# Side-chain swaps in a minibinder against a YdhG-like protein

Target, a YdhG-like domain-containing protein from Lactobacillaceae: MTVIDDYIQTAAPAKQPRLRQIQAAIKAELPDATEKLSYNMPTYWQGHNLIHFAAFKHHIGIYPTPSALVAFADAVADFPHSKGAMQIPDDRELPLDLIRRLARFRLAEEQGH

Starting design, a 63-residue minibinder: METREELLRELIAIFESALRELGGDERKAREMFFFMFGGEIDVDEEILEEAIEIVLERRRRRR

Modelled complex:
């Protein structure tokens, strides 16, 4: 039971399955990263904060840093987004492949790739 | 049905945690906060500034 598991259990029941899918997708790409809360948000950390996510009332936010959003700009453009966030409205299918790619990119970037 | 007040409460918790994690560095915490939430759905700059002001006022009172 990790702190991210605890976070998900306190989220609205309707959001919990989607949050668990996001957790599983990121964990698969970052098997050696630490699950923690940073900025009061689920975070994957491996020497640096790599990627965060958080549940809001009508969407889930993915926060992989601005550099990752730029690197995947074409795919990110399909979703509401800002300089530091991609937003997944509750009525949209989760872009799990994109989330996995963002997580992997962040690890490579911090390892100097 | 989410009220502005509910969103504000969440943003306050996020900024307070960021400020604490960044060693009280207000400039870095603000930069992070706006990079992450600037332009997010239903989040305007006014509510971000309000969350910041509330957190900073609370910290001044604890001194």
């Amino acid at each position: 039971m990790t702190v991210i598991d605890d976070y998900i259990q306190t989220a609205a029941p309707a959001k919990q399955p989607r949050l668990r899918q996001i957790q599983a997708a990121i964990k698969a790409e970052l098997p050696d990263a630490t699950e923690k809360l940073s900025y009061n948000m689920p975070t994957y950390w491996q020497g640096h904060n790599l990627i965060h996510f958080a549940a809001f009332k009508h969407h889930i936010g993915i926060y992989p840093t601005p550099s990752a959003l730029v690197a995947f700009a074409d795919a990110v453009a399909d979703f509401p987004h800002s300089k530091g966030a991609m937003q997944i409205p509750d009525d949209r299918e989760l872009p799990l492949d994109l989330i996995r790619r963002l997580a992997r990119f962040r690890l490579a970037e911090e390892q100097g790739h | 049905m989410e009220t502005r007040e509910e969103l504000l409460r969440e943003l306050i918790a996020i900024f307070e945690s960021a400020l604490r994690e960044l060693g009280g560095d207000e400039r870095k915490a603000r930069e992070m906060f706006f990079f992450m939430f600037g332009g997010e759905i239903d989040v305007d700059e006014e509510i971000l500034e309000e969350a910041i002001e509330i957190v900073l006022e609370r910290r001044r009172r604890r001194r």

The site combines the target's aromatic Tyr39, Phe56 and Tyr63 with Met41, the charged Lys57 and a stretch from Pro80 to Gln87. The binder meets it with its first two helices and the loop after them. All structures and effects on binding here are computational predictions, not measurements. Each mutant is compared with the template, the best design up to that point.

## 1. Arg62 to alanine

With alanine in place of Arg62, predicted binding is unchanged. Neither side chain, on the binder's third helix, holds a steady contact with the target. Elsewhere, binder Phe35 gains contact with target Pro66 and binder Gly38 loses its hydrogen bond to target Ser82. The template stays.

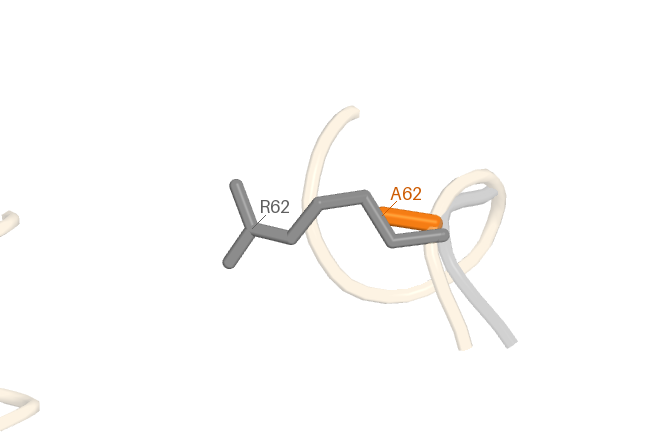
Alanine in place of Arg62, with the old side chain gray and the new one orange; target residues, blue in close-ups, are too distant to appear. Throughout, dashed lines are the polar contacts of just the one model drawn; the text goes by what most predictions agree on, which may be fewer bonds.

## 2. Glu10 to arginine

Arginine in place of Glu10 ranks about level with the template. The glutamate, on helix 1, only grazes target Phe56, whereas arginine packs against that ring and hydrogen-bonds to the backbone of target Ala55. The added contacts bring no evident benefit, and the swap is dropped.

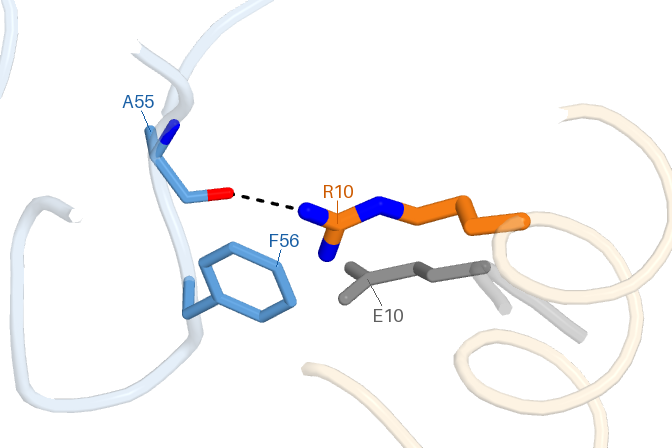
Arginine in place of Glu10, beside target Ala55 and Phe56.

## 3. Glu21 to glutamine

The mutant with glutamine in place of Glu21 is expected to be a weaker binder. The helix 1 glutamate lies against target Ser38 and Tyr39, hydrogen-bonding to the serine and to the tyrosine's backbone. Glutamine cannot be placed reliably. The two have nearly the same shape, so the charged carboxylate probably matters as an acceptor. Glu21 stays.

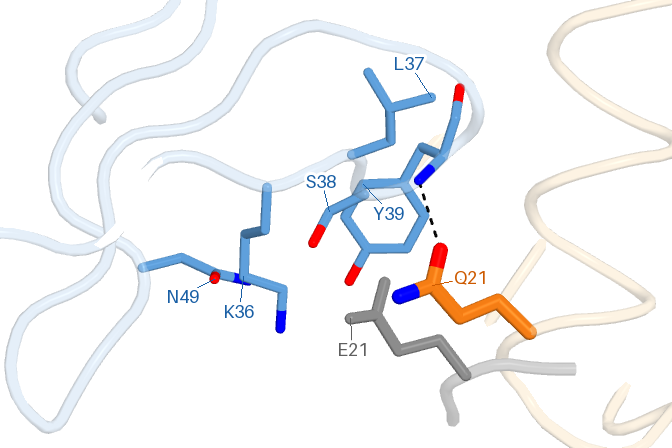
Glutamine in place of Glu21, near target Leu37, Ser38 and Tyr39.

## 4. Glu10 to glutamine

Glutamine in place of Glu10 improves predicted binding. Like arginine, it reaches the target's Ala55 backbone and Phe56 ring, so those contacts alone do not explain the gain. A neutral amide may suit the edge of this ring better than either charge. Binder Phe37 also picks up target Met41. This mutant becomes the template.

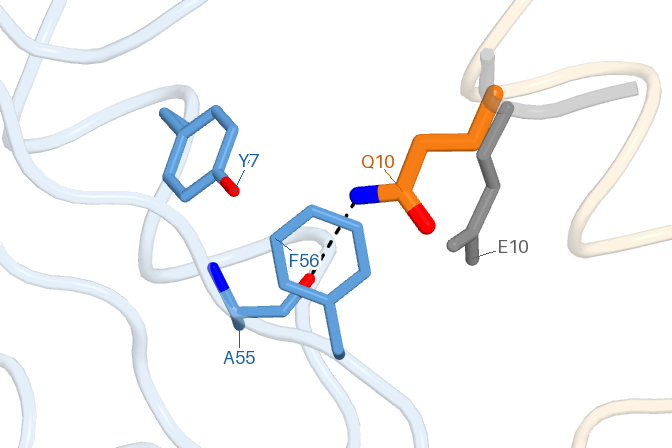
Glutamine in place of Glu10, with target Tyr7, Ala55 and Phe56.

## 5. Ser17 to isoleucine

Isoleucine in place of Ser17 ranks far lower. The serine, on helix 1, nestles against target Tyr39 and Asn40 and hydrogen-bonds to their backbone. The modelled pose becomes uncertain with isoleucine, which has no hydroxyl and is probably too bulky so close to the target's main chain. The swap is discarded.

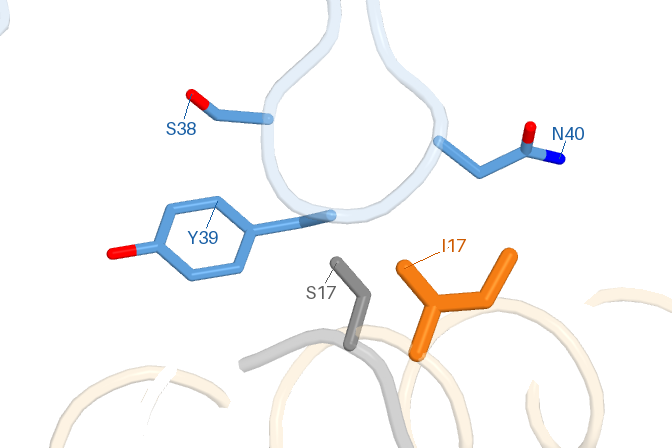
Isoleucine in place of Ser17, facing target Ser38, Tyr39 and Asn40.

## 6. Ser17 to aspartate

With aspartate in place of Ser17, predicted binding is reduced. Aspartate preserves the hydrogen bonds to the target backbone but no longer packs against target Asn40. Hydrogen bonding alone seems insufficient, and the spot may want a small, uncharged group. Serine remains.

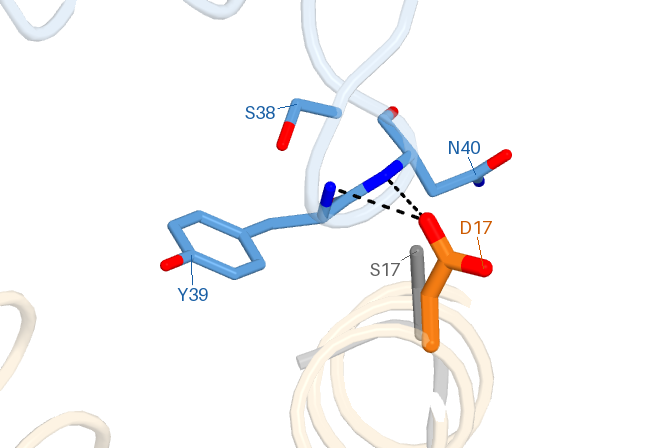
Aspartate in place of Ser17, next to target Ser38, Tyr39 and Asn40.

## 7. Met36 to alanine

Alanine in place of Met36 is expected to make a weaker binder. From helix 2, methionine reaches among target Tyr39, Met41, His52 and Tyr63. Of these, alanine touches only Tyr63, and a new backbone hydrogen bond to target Ser82 apparently cannot offset the emptied pocket. The template keeps Met36.

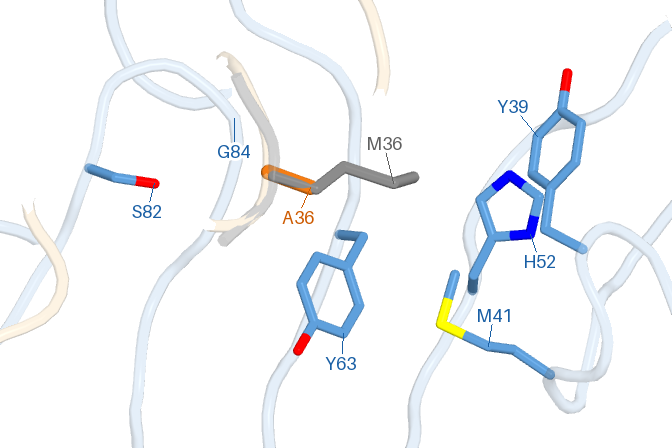
Alanine in place of Met36, among target Tyr39, Met41, His52 and Tyr63.

## 8. Met36 to arginine

The mutant carrying arginine in place of Met36 ranks far lower and is set aside. Arginine still lies against target Tyr39 and Tyr63 and hydrogen-bonds to His52, but loses Met41. Burying a charge in this largely nonpolar pocket probably costs more than the hydrogen bond returns.

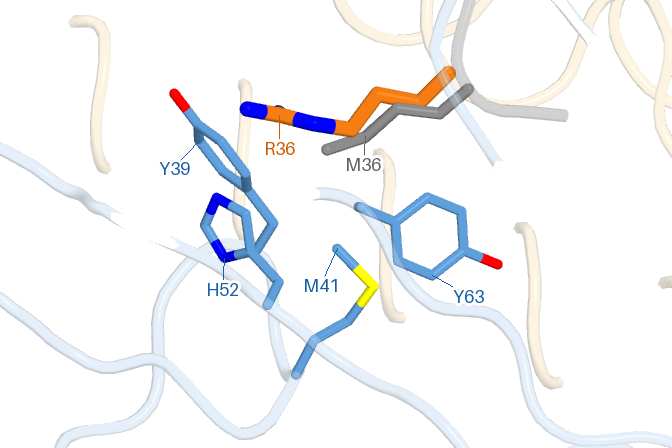
Arginine in place of Met36, surrounded by target Tyr39, Met41, His52 and Tyr63.

## 9. Leu11 to tryptophan

Tryptophan in place of Leu11 reduces predicted binding. The helix 1 leucine only brushes target Phe56, while tryptophan packs against it, as binder Ile14 now does. However, binder Leu7 loses Phe56 and binder Met36 loses target Met41. The large ring may displace neighbours that already fit well, and it is not kept.

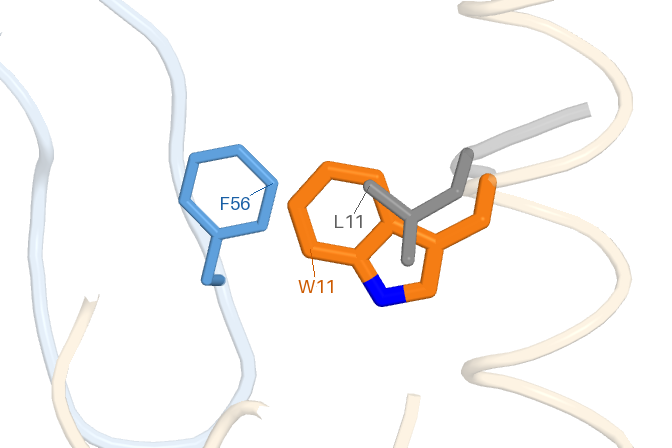
Tryptophan in place of Leu11, beside target Phe56.

## 10. Glu2 to valine, Phe35 to tyrosine, Met36 to phenylalanine

With valine in place of Glu2, tyrosine in place of Phe35 and phenylalanine in place of Met36, the mutant ranks lower. Val2, on helix 1, still touches target Lys57 but loses the hydrogen bonds to it. On helix 2, Tyr35 keeps target Pro66 but loses Lys83, and Phe36 occupies the methionine's pocket without contacting target His52. No single swap can be blamed, and none is retained.

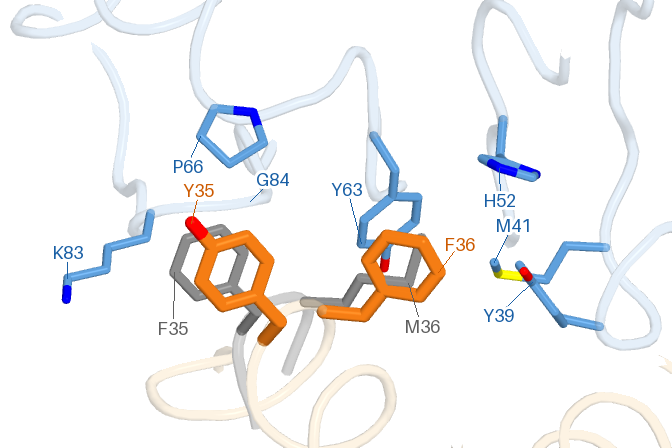
Phenylalanine in place of Met36 and tyrosine in place of Phe35, with target Tyr39, Met41, His52, Tyr63, Pro66 and Lys83.

## 11. Ala18 to methionine

Methionine in place of Ala18 is expected to give a stronger binder. Both residues pack against target Tyr39 from helix 1, so no new partner accounts for the gain. The longer, flexible side chain plausibly covers more of the ring. Met18 joins the template.

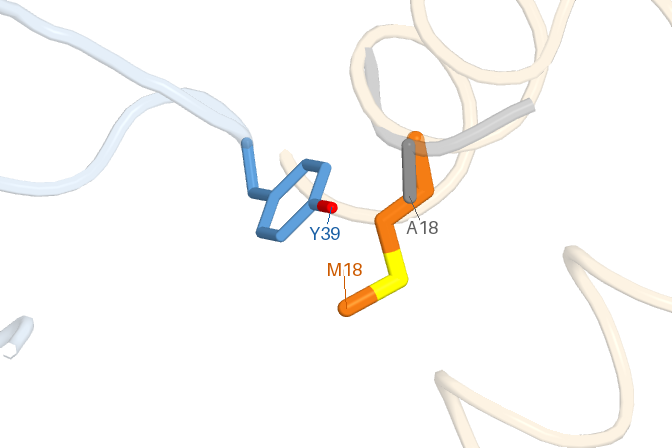
Methionine in place of Ala18, against target Tyr39.

## 12. Phe37 to glutamine

Predicted binding is reduced by glutamine in place of Phe37. At the end of helix 2, phenylalanine packs against target Met41, Phe56 and Tyr63, which glutamine merely skims. Binder Glu40 also stops packing against target His59. This patch appears to need a broad hydrophobic side chain, and Phe37 stays.

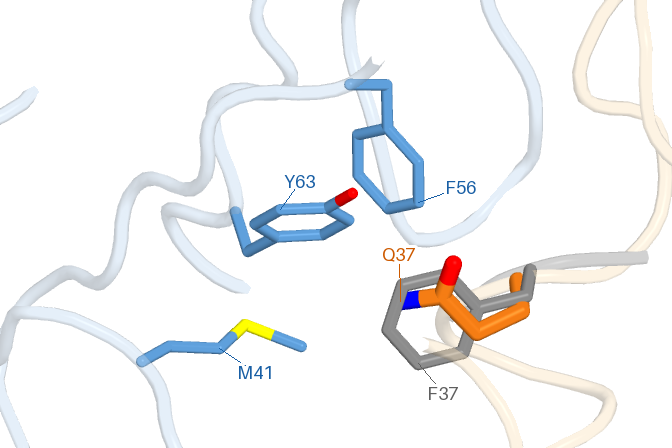
Glutamine in place of Phe37, near target Met41, Phe56 and Tyr63.

## 13. Phe35 to isoleucine

Isoleucine in place of Phe35 ranks higher and is carried forward. It keeps the backbone-to-backbone hydrogen bond with target Gly84 but gives up phenylalanine's packing against target Lys83. The contacts do not explain the gain, though a more compact side chain may sit more easily beside this target loop.

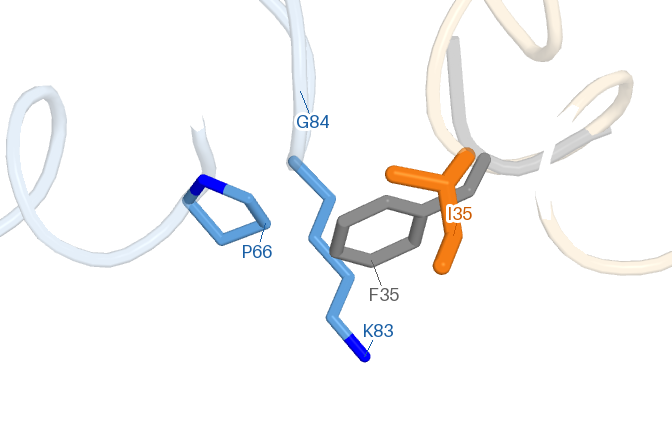
Isoleucine in place of Phe35, with target Pro66, Lys83 and Gly84.

## 14. Thr3 to aspartate, Glu40 to phenylalanine, Arg62 to alanine

Aspartate in place of Thr3, phenylalanine in place of Glu40 and alanine in place of Arg62 together improve predicted binding. Where threonine had no lasting contact, Asp3 on helix 1 forms a salt bridge with target Lys57 and a hydrogen bond to His58. In the binder's loop, Phe40 trades glutamate's hydrogen bonds to target His59 and Tyr63 for packing along Pro80, His81, Ser82, Ala85 and Gln87. Neighbouring binder Ile41 lets go of the target.

Ala62 remains out of contact and made no difference alone, so the gain probably comes from Asp3, Phe40 or both. All three enter the template.

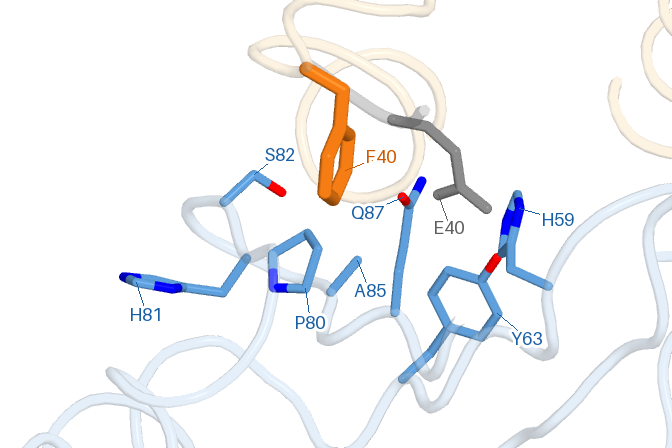
Phenylalanine in place of Glu40, with target His59, Tyr63, Pro80, His81, Ser82, Ala85 and Gln87.

## 15. Ile41 to proline

Proline in place of Ile41 leaves predicted binding unchanged. This loop position no longer engages the target, and proline does not either. The loop seems to tolerate the stiffer backbone without benefiting, so isoleucine stays.

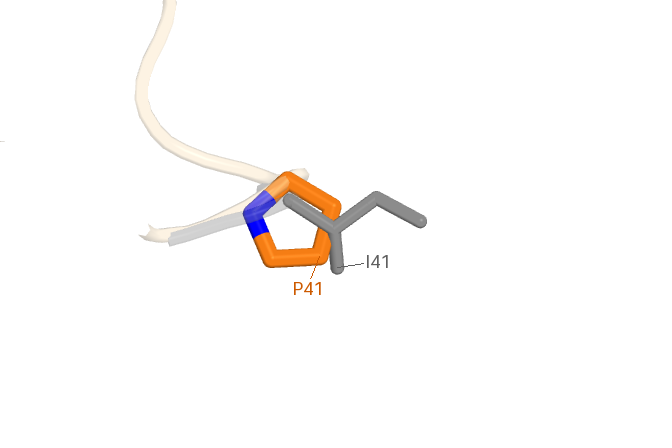
Proline in place of Ile41, with no target residue near enough to show.

## 16. Ala13 to leucine

The mutant with leucine in place of Ala13 ranks about the same and is not adopted. Either side chain on helix 1 only skirts target Asn40, suggesting that extra hydrophobic bulk finds little to pack against.

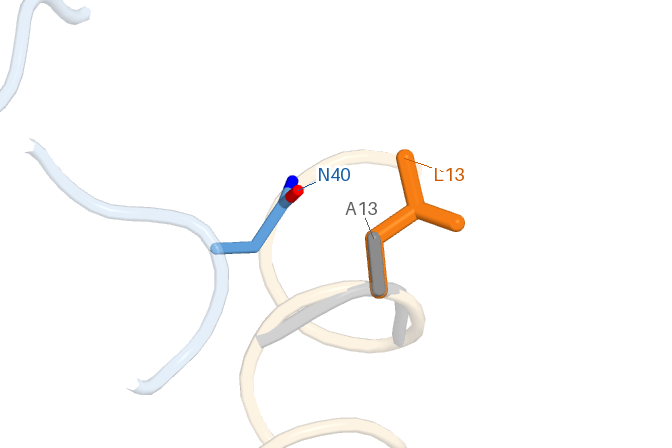
Leucine in place of Ala13, near target Asn40.

## 17. Met32 to leucine, Asp42 to asparagine, Asp44 to proline

With leucine in place of Met32, asparagine in place of Asp42 and proline in place of Asp44, the mutant is expected to be a stronger binder. Leu32, on helix 2, inherits methionine's packing against target Tyr39. In the loop, Asn42 hydrogen-bonds to target Gln87, where aspartate had no steady contact. Position 44 stays off the target, though proline may stiffen the loop. Their contributions cannot be separated, and all are carried forward.

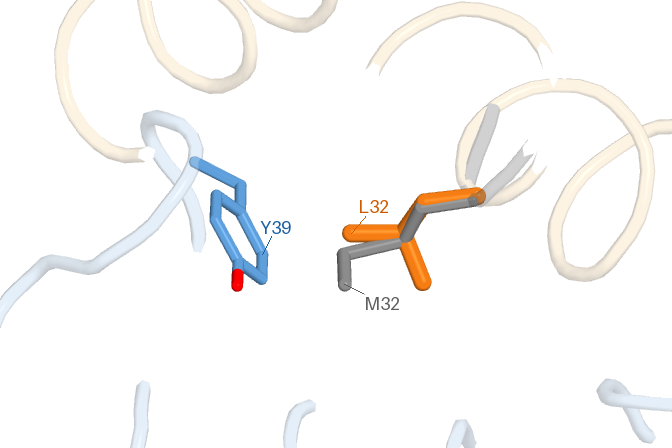
Leucine in place of Met32, against target Tyr39.

## 18. Asp3 to tyrosine, Ile35 to proline, Phe37 to valine

Tyrosine in place of Asp3, proline in place of Ile35 and valine in place of Phe37 give a mutant that ranks lower. Tyr3 rests against target Lys57 and His58 without the salt bridge or hydrogen bond. Pro35 keeps the backbone link to target Gly84 and adds one to Ser82, but loses Pro66. Val37 falls short of the target's Met41, Phe56 and Tyr63. That loss echoes mutant 12, although any of the swaps may contribute. The template stands.

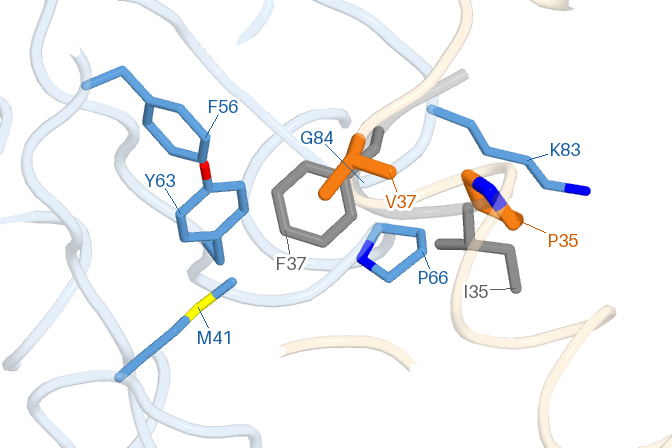
Proline in place of Ile35 and valine in place of Phe37, with target Met41, Phe56, Tyr63, Pro66, Lys83 and Gly84.

## The best design and what the target favors

The best design overall is mutant 17: MEDREELLRQLIAIFESMLRELGGDERKARELFFIMFGGFINVPEEILEEAIEIVLERRRRAR

It ranks far higher than the start, and its interface is predicted with confidence. It carries Asp3, Gln10, Met18, Leu32, Ile35, Phe40, Asn42, Pro44 and Ala62.

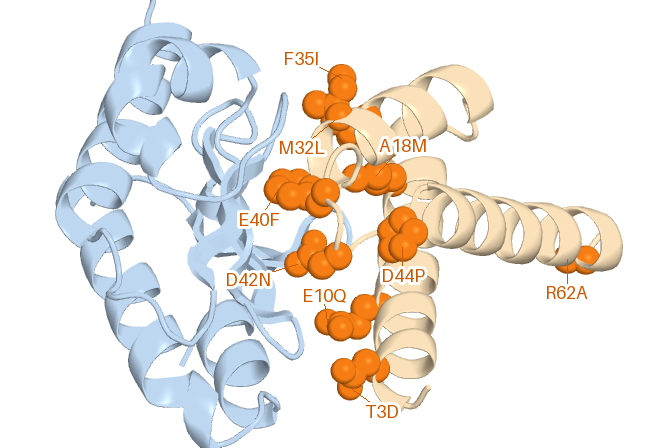
The final complex, with the target pale blue, the binder pale orange and side chains that differ from the start as orange spheres.

The predictions favor a hydrophobic centre, with binder Met36 and Phe37 against target Tyr39, Met41, Phe56 and Tyr63. Binder Leu7 and Ile14 add packing on Phe56, and Met18 and Leu32 on Tyr39. Around this centre they favor particular polar groups on the binder: a small hydroxyl at 17 and a carboxylate at 21 for the target's Ser38 to Asn40 stretch, and a neutral amide at 10 for the Ala55 backbone. Beside target Gly84, isoleucine is preferred to phenylalanine at binder position 35.

An acid at binder position 3 facing target Lys57, an aromatic at 40 along Pro80 to Gln87 and an amide at 42 by Gln87 also appear favorable, but only as parts of combined swaps.

The changes to avoid in the binder are bulk or negative charge at 17, neutralizing 21, a very small or positively charged residue at 36, replacing the ring at 37 with a polar group, and an oversized side chain at 11.